# Side-chain swaps in a minibinder against translation initiation factor 1A

The target was the S1-like domain of translation initiation factor 1A from *Thermoplasma volcanium*.

Target sequence: GRVILPNKKKGEMFGIVEKMEGASRLSVMCEDGYTRNARIPGRMRKRMWIREKDLVIVKPWEFQPEKADVVYRYT

Starting binder sequence: MPTTMEIALEVKDRIASAYLRQAFAAAGRSPDDPELQELIRLAREILELRFKLSDDEFMSHGADFLLGIGKLSADEAPAYLEEQYRKFASQ

The two are predicted to dock like this:
Amino acid sequence: GRVILPNKKKGEMFGIVEKMEGASRLSVMCEDGYTRNARIPGRMRKRMWIREKDLVIVKPWEFQPEKADVVYRYT
Amino acid sequence: MPTTMEIALEVKDRIASAYLRQAFAAAGRSPDDPELQELIRLAREILELRFKLSDDEFMSHGADFLLGIGKLSADEAPAYLEEQYRKFASQ
Repeated sequence: GRVILPNKKKGEMFGIVEKMEGASRLSVMCEDGYTRNARIPGRMRKRMWIREKDLVIVKPWEFQPEKADVVYRYT
Repeated sequence: MPTTMEIALEVKDRIASAYLRQAFAAAGRSPDDPELQELIRLAREILELRFKLSDDEFMSHGADFLLGIGKLSADEAPAYLEEQYRKFASQ
């Protein structure tokens, strides 16, 4: 089967969910060594089964790179 | 083509290395510091020991290991990694 990978040209990277922060937000330990405050986009909220320790793909915000959007969750 | 679990191993290794480097940098230590390089090697070995477990156990225990690394200062890292190695290797 096909495995979804981060699109590095779009700034996407891997991360591990450290902590759920509430209000569709979470702390993610990212592969570049920075922990980011990520948000779960509205389209994904109703399908959300993201928990601590999950492997995810995030996209840091262009002008606030300490923040990110969750792009994908591995099961 | 690599499996999802092989990808998870390499990603966790990359995260461990990056966070150890950040901890050493925050303490003013060189990225070439021999202790840092040894800790990066040990972190990989610890992940590989856990990778031999079931997929679910690796995902959970590997993540727990990384969460601990994310909280370390440079001074705390050697004791944490030695403890994590001993905890598993003594079985």

All structures and changes in binding described here were predicted by a computational model, and none was measured.

## Helix 3 and the surface around target E18 and K53

The first variant combined E45->R in the binder's helix 2 with L67->I in helix 3, and was predicted to bind far worse than the start. L67 had rested against target E18, whereas E45 had made no lasting contact. After the swaps, the binder could no longer be placed reliably on the target.

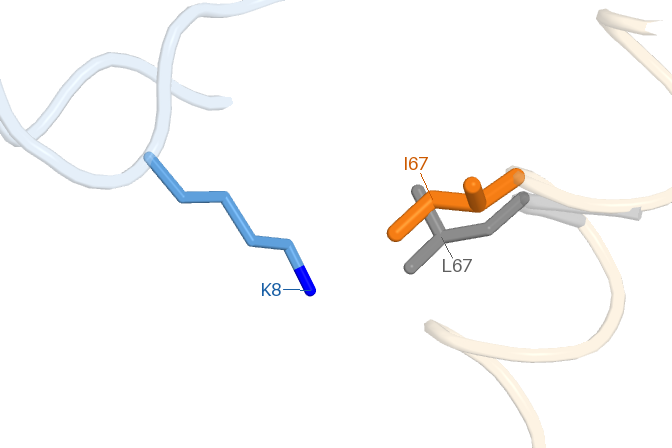
L67->I with the old binder overlaid on the new pose, showing the old side chain in gray, the new in orange and target K8 in blue. Each close-up shows one of several predicted models, with close polar atoms joined by dashes; the text follows the consensus of the predictions, so the two can differ.

M1->T at the N-terminus and S60->Y in helix 3 left the prediction about level, and were not kept. Threonine gave up a faint contact with target G1 and R2. Where serine had grazed target K53, tyrosine also reached D54 and R73 through T75, but only skimmed them.

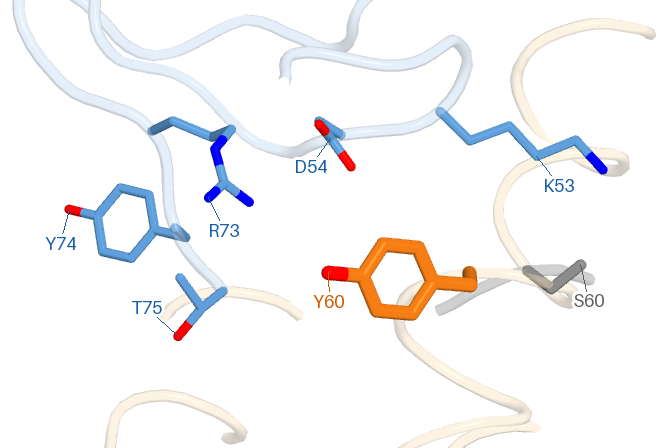
S60->Y beside target K53, D54, R73, Y74 and T75.

Q22->R in helix 1, with L66->A and L67->R in helix 3, was predicted to be harmless but no improvement. R67 kept the packing on target E18 and added a salt bridge and a backbone hydrogen bond to it. R22 traded packing on target G33 for a backbone hydrogen bond, while A66 lost a light touch on target I16 and M29. Gains and losses may have cancelled.

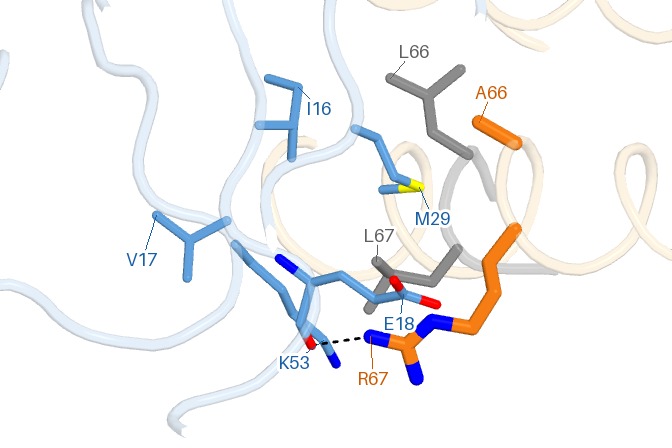
L67->R and L66->A with target I16, E18 and M29.

With A8->I in helix 1 and L67->K, the binder came out even with the start, still the best design so far. I8 pressed more closely on target L55, and K67 lay against target E18, bonded to its backbone and paired with E52. However, binder D64 lost its salt bridge to target K53 and approached the like-charged E52, possibly offsetting those gains.

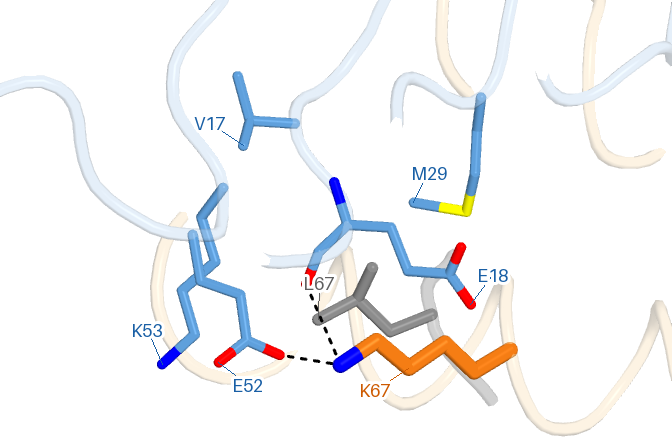
L67->K among target E18, M29, E52 and K53.

L67->I alone came out far behind in the prediction. The packing on target E18 again gave way to an uncertain placement, so this swap sufficed to account for the first variant. Since variants with arginine or lysine here were tolerated, the likely problem was shape: isoleucine branches at the β-carbon, crowding the helix backbone and restricting the side chain's reach.

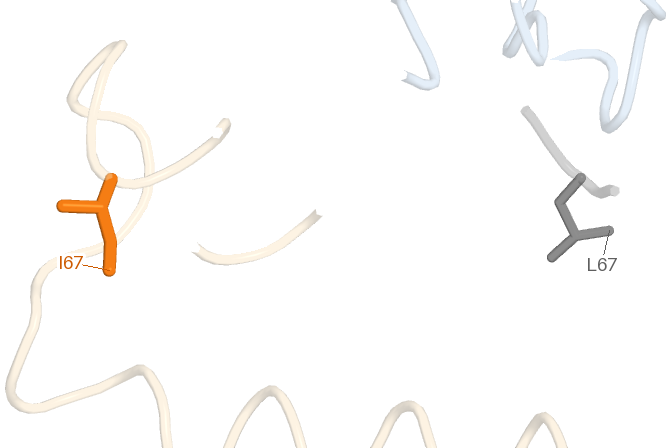
L67->I, with the old binder superimposed on the new pose.

## Helix 1 along target M29 to T35

Y19->R in helix 1 was predicted to bind better, and became the best design so far. Tyrosine had covered target M29, G33 and Y34, with hydrogen bonds to Y34 and T35. Arginine left Y34 but kept the packing on M29 and G33 and a bond to T35, and it added one to the G33 backbone. Binder Q22 also gained a bond to the backbone of target D32. A flexible hydrogen-bond donor seemed to suit this turn better than a rigid ring.

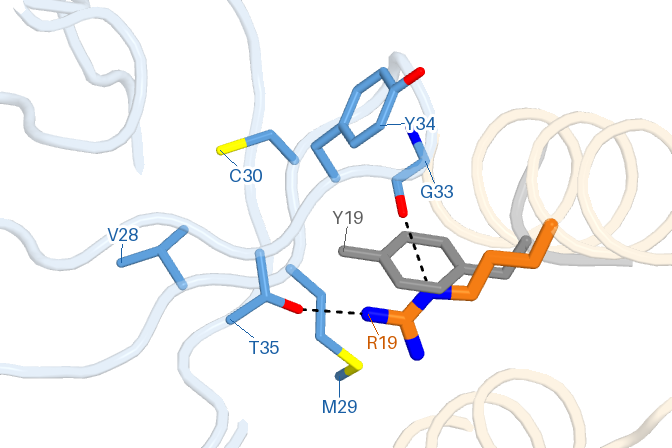
Y19->R facing target M29, G33, Y34 and T35.

On that background, R14->Y in helix 1 with S60->Q was predicted to be harmful. Y14 still lay against target E31, but could not replace arginine's salt bridge. Q60 likewise touched target K53 without the hydrogen bond that serine made in this background. Either lost polar interaction could have mattered.

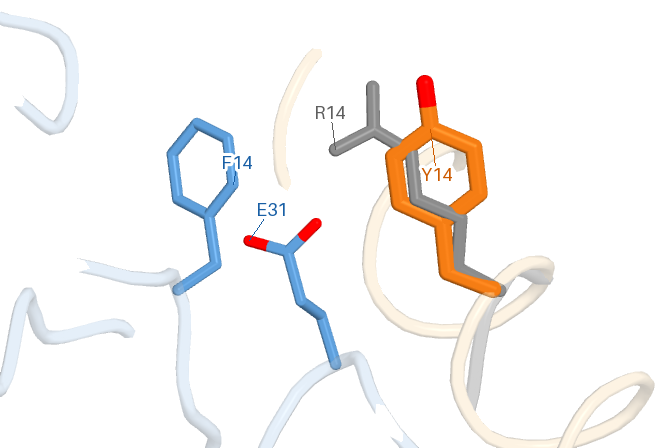
R14->Y next to target F14 and E31.

The helix 1 swaps T4->V, R14->K and I15->T together came out behind in the prediction. V4 stayed on target Y74, and K14 preserved the bridge to target E31, though close to the positive charge of target K8. I15 had nestled among target I16, M29, C30 and E31, whereas the smaller, polar threonine only brushed the surface. Lost packing and charge repulsion were both plausible causes.

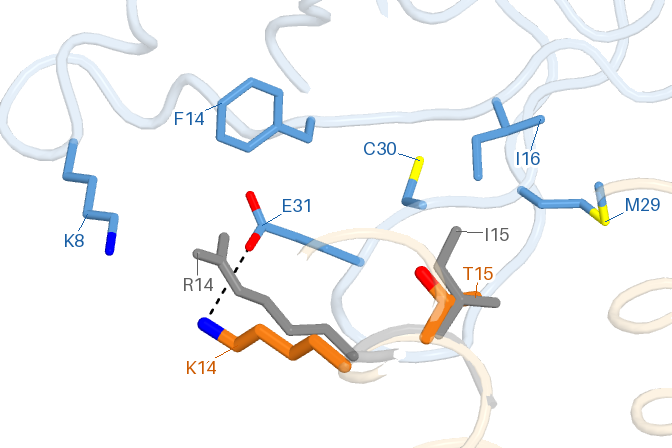
I15->T and R14->K with target K8, I16, M29, C30 and E31.

Q22->R, now by itself, made no clear difference to predicted binding and was set aside. Its hydrogen bond moved from the backbone of target D32 to that of G33, and contact with target Y34 persisted. Either donor apparently served at this position.

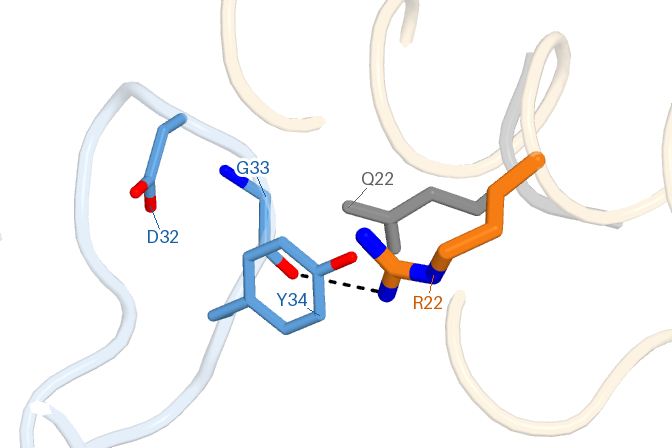
Q22->R alongside target D32, G33 and Y34.

## The hydrophobic patch at target I16 and M29

K12->F in helix 1 and E35->Q in helix 2 came out ahead in the prediction, and both were carried forward. Like the lysine, F12 leaned on target I16, while position 35 had no stable contact before or after. A nonpolar ring may be the better neighbour for isoleucine, but the unchanged contacts did not explain the gain, and neither swap was tested alone.

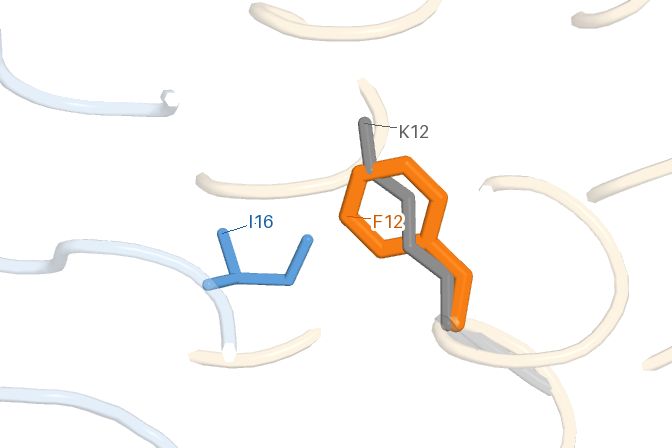
K12->F against target I16.

A variant carrying A63->M in helix 3 and the loop swaps M1->E and L72->M was predicted to bind slightly better, becoming the best design so far. Alanine had reached only target K53, whereas methionine also spread across I16, E18 and M29. Binder residue 1 shifted from target V3 to G1, and residue 72 remained without a steady partner. Fuller coverage by M63 was a reasonable, though unisolated, explanation. Meanwhile, binder I15 lost its contact with target I16.

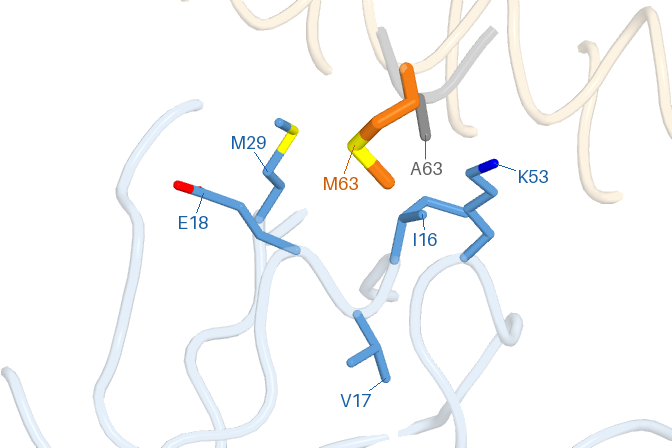
A63->M amid target I16, E18, M29 and K53.

## The surface from target Y74 across F14 to D32

T4->A and A18->K in helix 1, together with L67->V, were predicted to weaken binding. A4 and K18 retained their respective contacts with target Y74 and D32, but valine scarcely reached target E18 and M29, where leucine had packed. This echoed the result for isoleucine, which is also β-branched. Binder R19 and Q22 also loosened their hold on the target's D32–G33 turn, so valine may not have been the only cause.

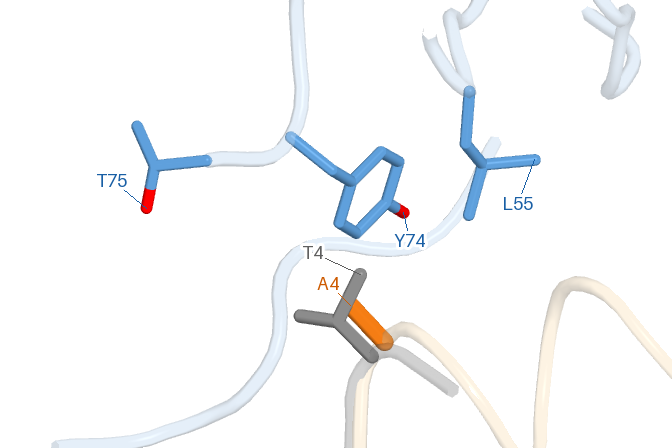
T4->A near target L55, Y74 and T75.

E1->L at the N-terminus, I7->M in helix 1 and M59->T in helix 3 fell behind the best design so far in the prediction. I7 had sat on target F14 and L55, while methionine turned toward V3 and Y74, and binder T4 lost its own contact with Y74. L1 moved from target G1 to V3, and T59 added a backbone hydrogen bond to its packing on target K53. Leaving the nonpolar F14 and L55 may have outweighed the new contacts.

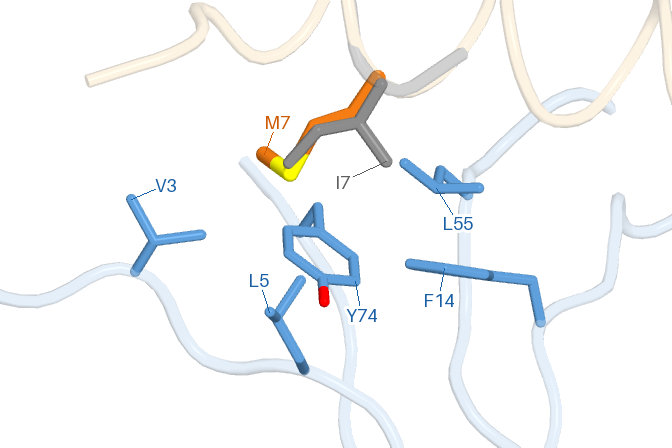
I7->M with target V3, F14, L55 and Y74.

P2->L in the N-terminal loop, with I15->M and A18->R, was predicted to bind far worse. L2 and M15 kept their predecessors' partners, and R18 even added hydrogen bonds to the backbone of target E31 and D32. However, binder R19 lost both its packing and its hydrogen bond at target G33, and binder R14 stopped packing on E31. As with lysine, a long side chain at position 18 may have displaced R19, although the contacts did not fully explain so large a drop.

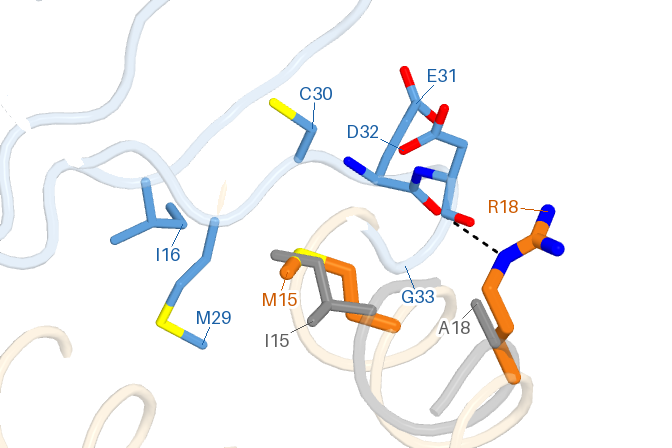
I15->M and A18->R along target M29 to G33.

V11->F and R14->I, both in helix 1, were predicted to be harmful. Phenylalanine kept valine's contacts with target F14, I16 and L55 and extended to G15 and Y74. Binder T4 and I7, however, came away from target Y74 and F14 respectively, which suggested crowding. I14 touched target E31 without a salt bridge, as Y14 had, so either swap could have been responsible.

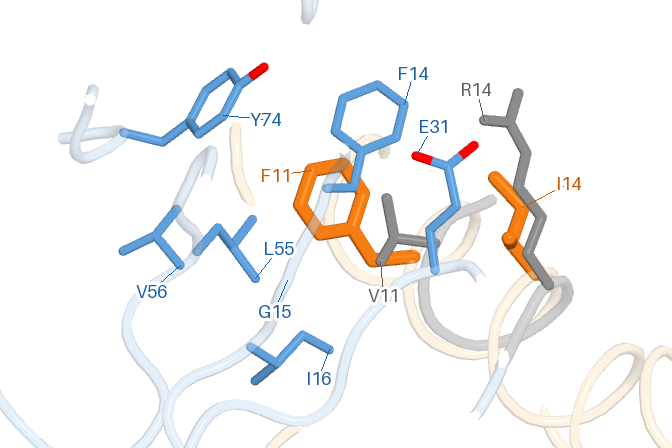
V11->F and R14->I with target F14, I16, E31, L55 and Y74.

## The interface as a whole

The best design overall carried M1->E, K12->F, Y19->R, E35->Q, A63->M and L72->M. It was predicted to bind far better than the start, with a confidently modelled interface.

Final binder sequence: EPTTMEIALEVFDRIASARLRQAFAAAGRSPDDPQLQELIRLAREILELRFKLSDDEFMSHGMDFLLGIGKMSADEAPAYLEEQYRKFASQ

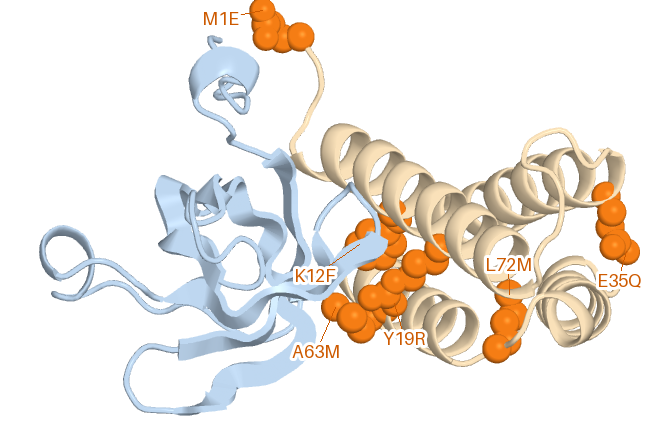
The final complex, with the target in pale blue, the binder in pale orange and the side chains that differ from the start as orange spheres.

The predictions favored a nonpolar face on binder helix 1, with I7, V11, F12 and I15 covering target F14, I16, M29 and L55. Beside it, they favored a positive charge at binder position 14 to pair with target E31, and flexible hydrogen-bond donors for the target's D32–T35 stretch: arginine at 19, and glutamine or arginine at 22. On helix 3, the preferred design laid M63 and L67 over target E18 and M29, with M59 and S60 against target K53.

The clearest thing to avoid was isoleucine at binder position 67, and probably β-branching there in general. Less certainly, because the swaps came in groups, the predictions disfavored removing the charge at 14, enlarging A18 or V11, and replacing the isoleucines at 7 and 15. Extra contacts at one position often brought no predicted benefit when neighbouring residues lost theirs.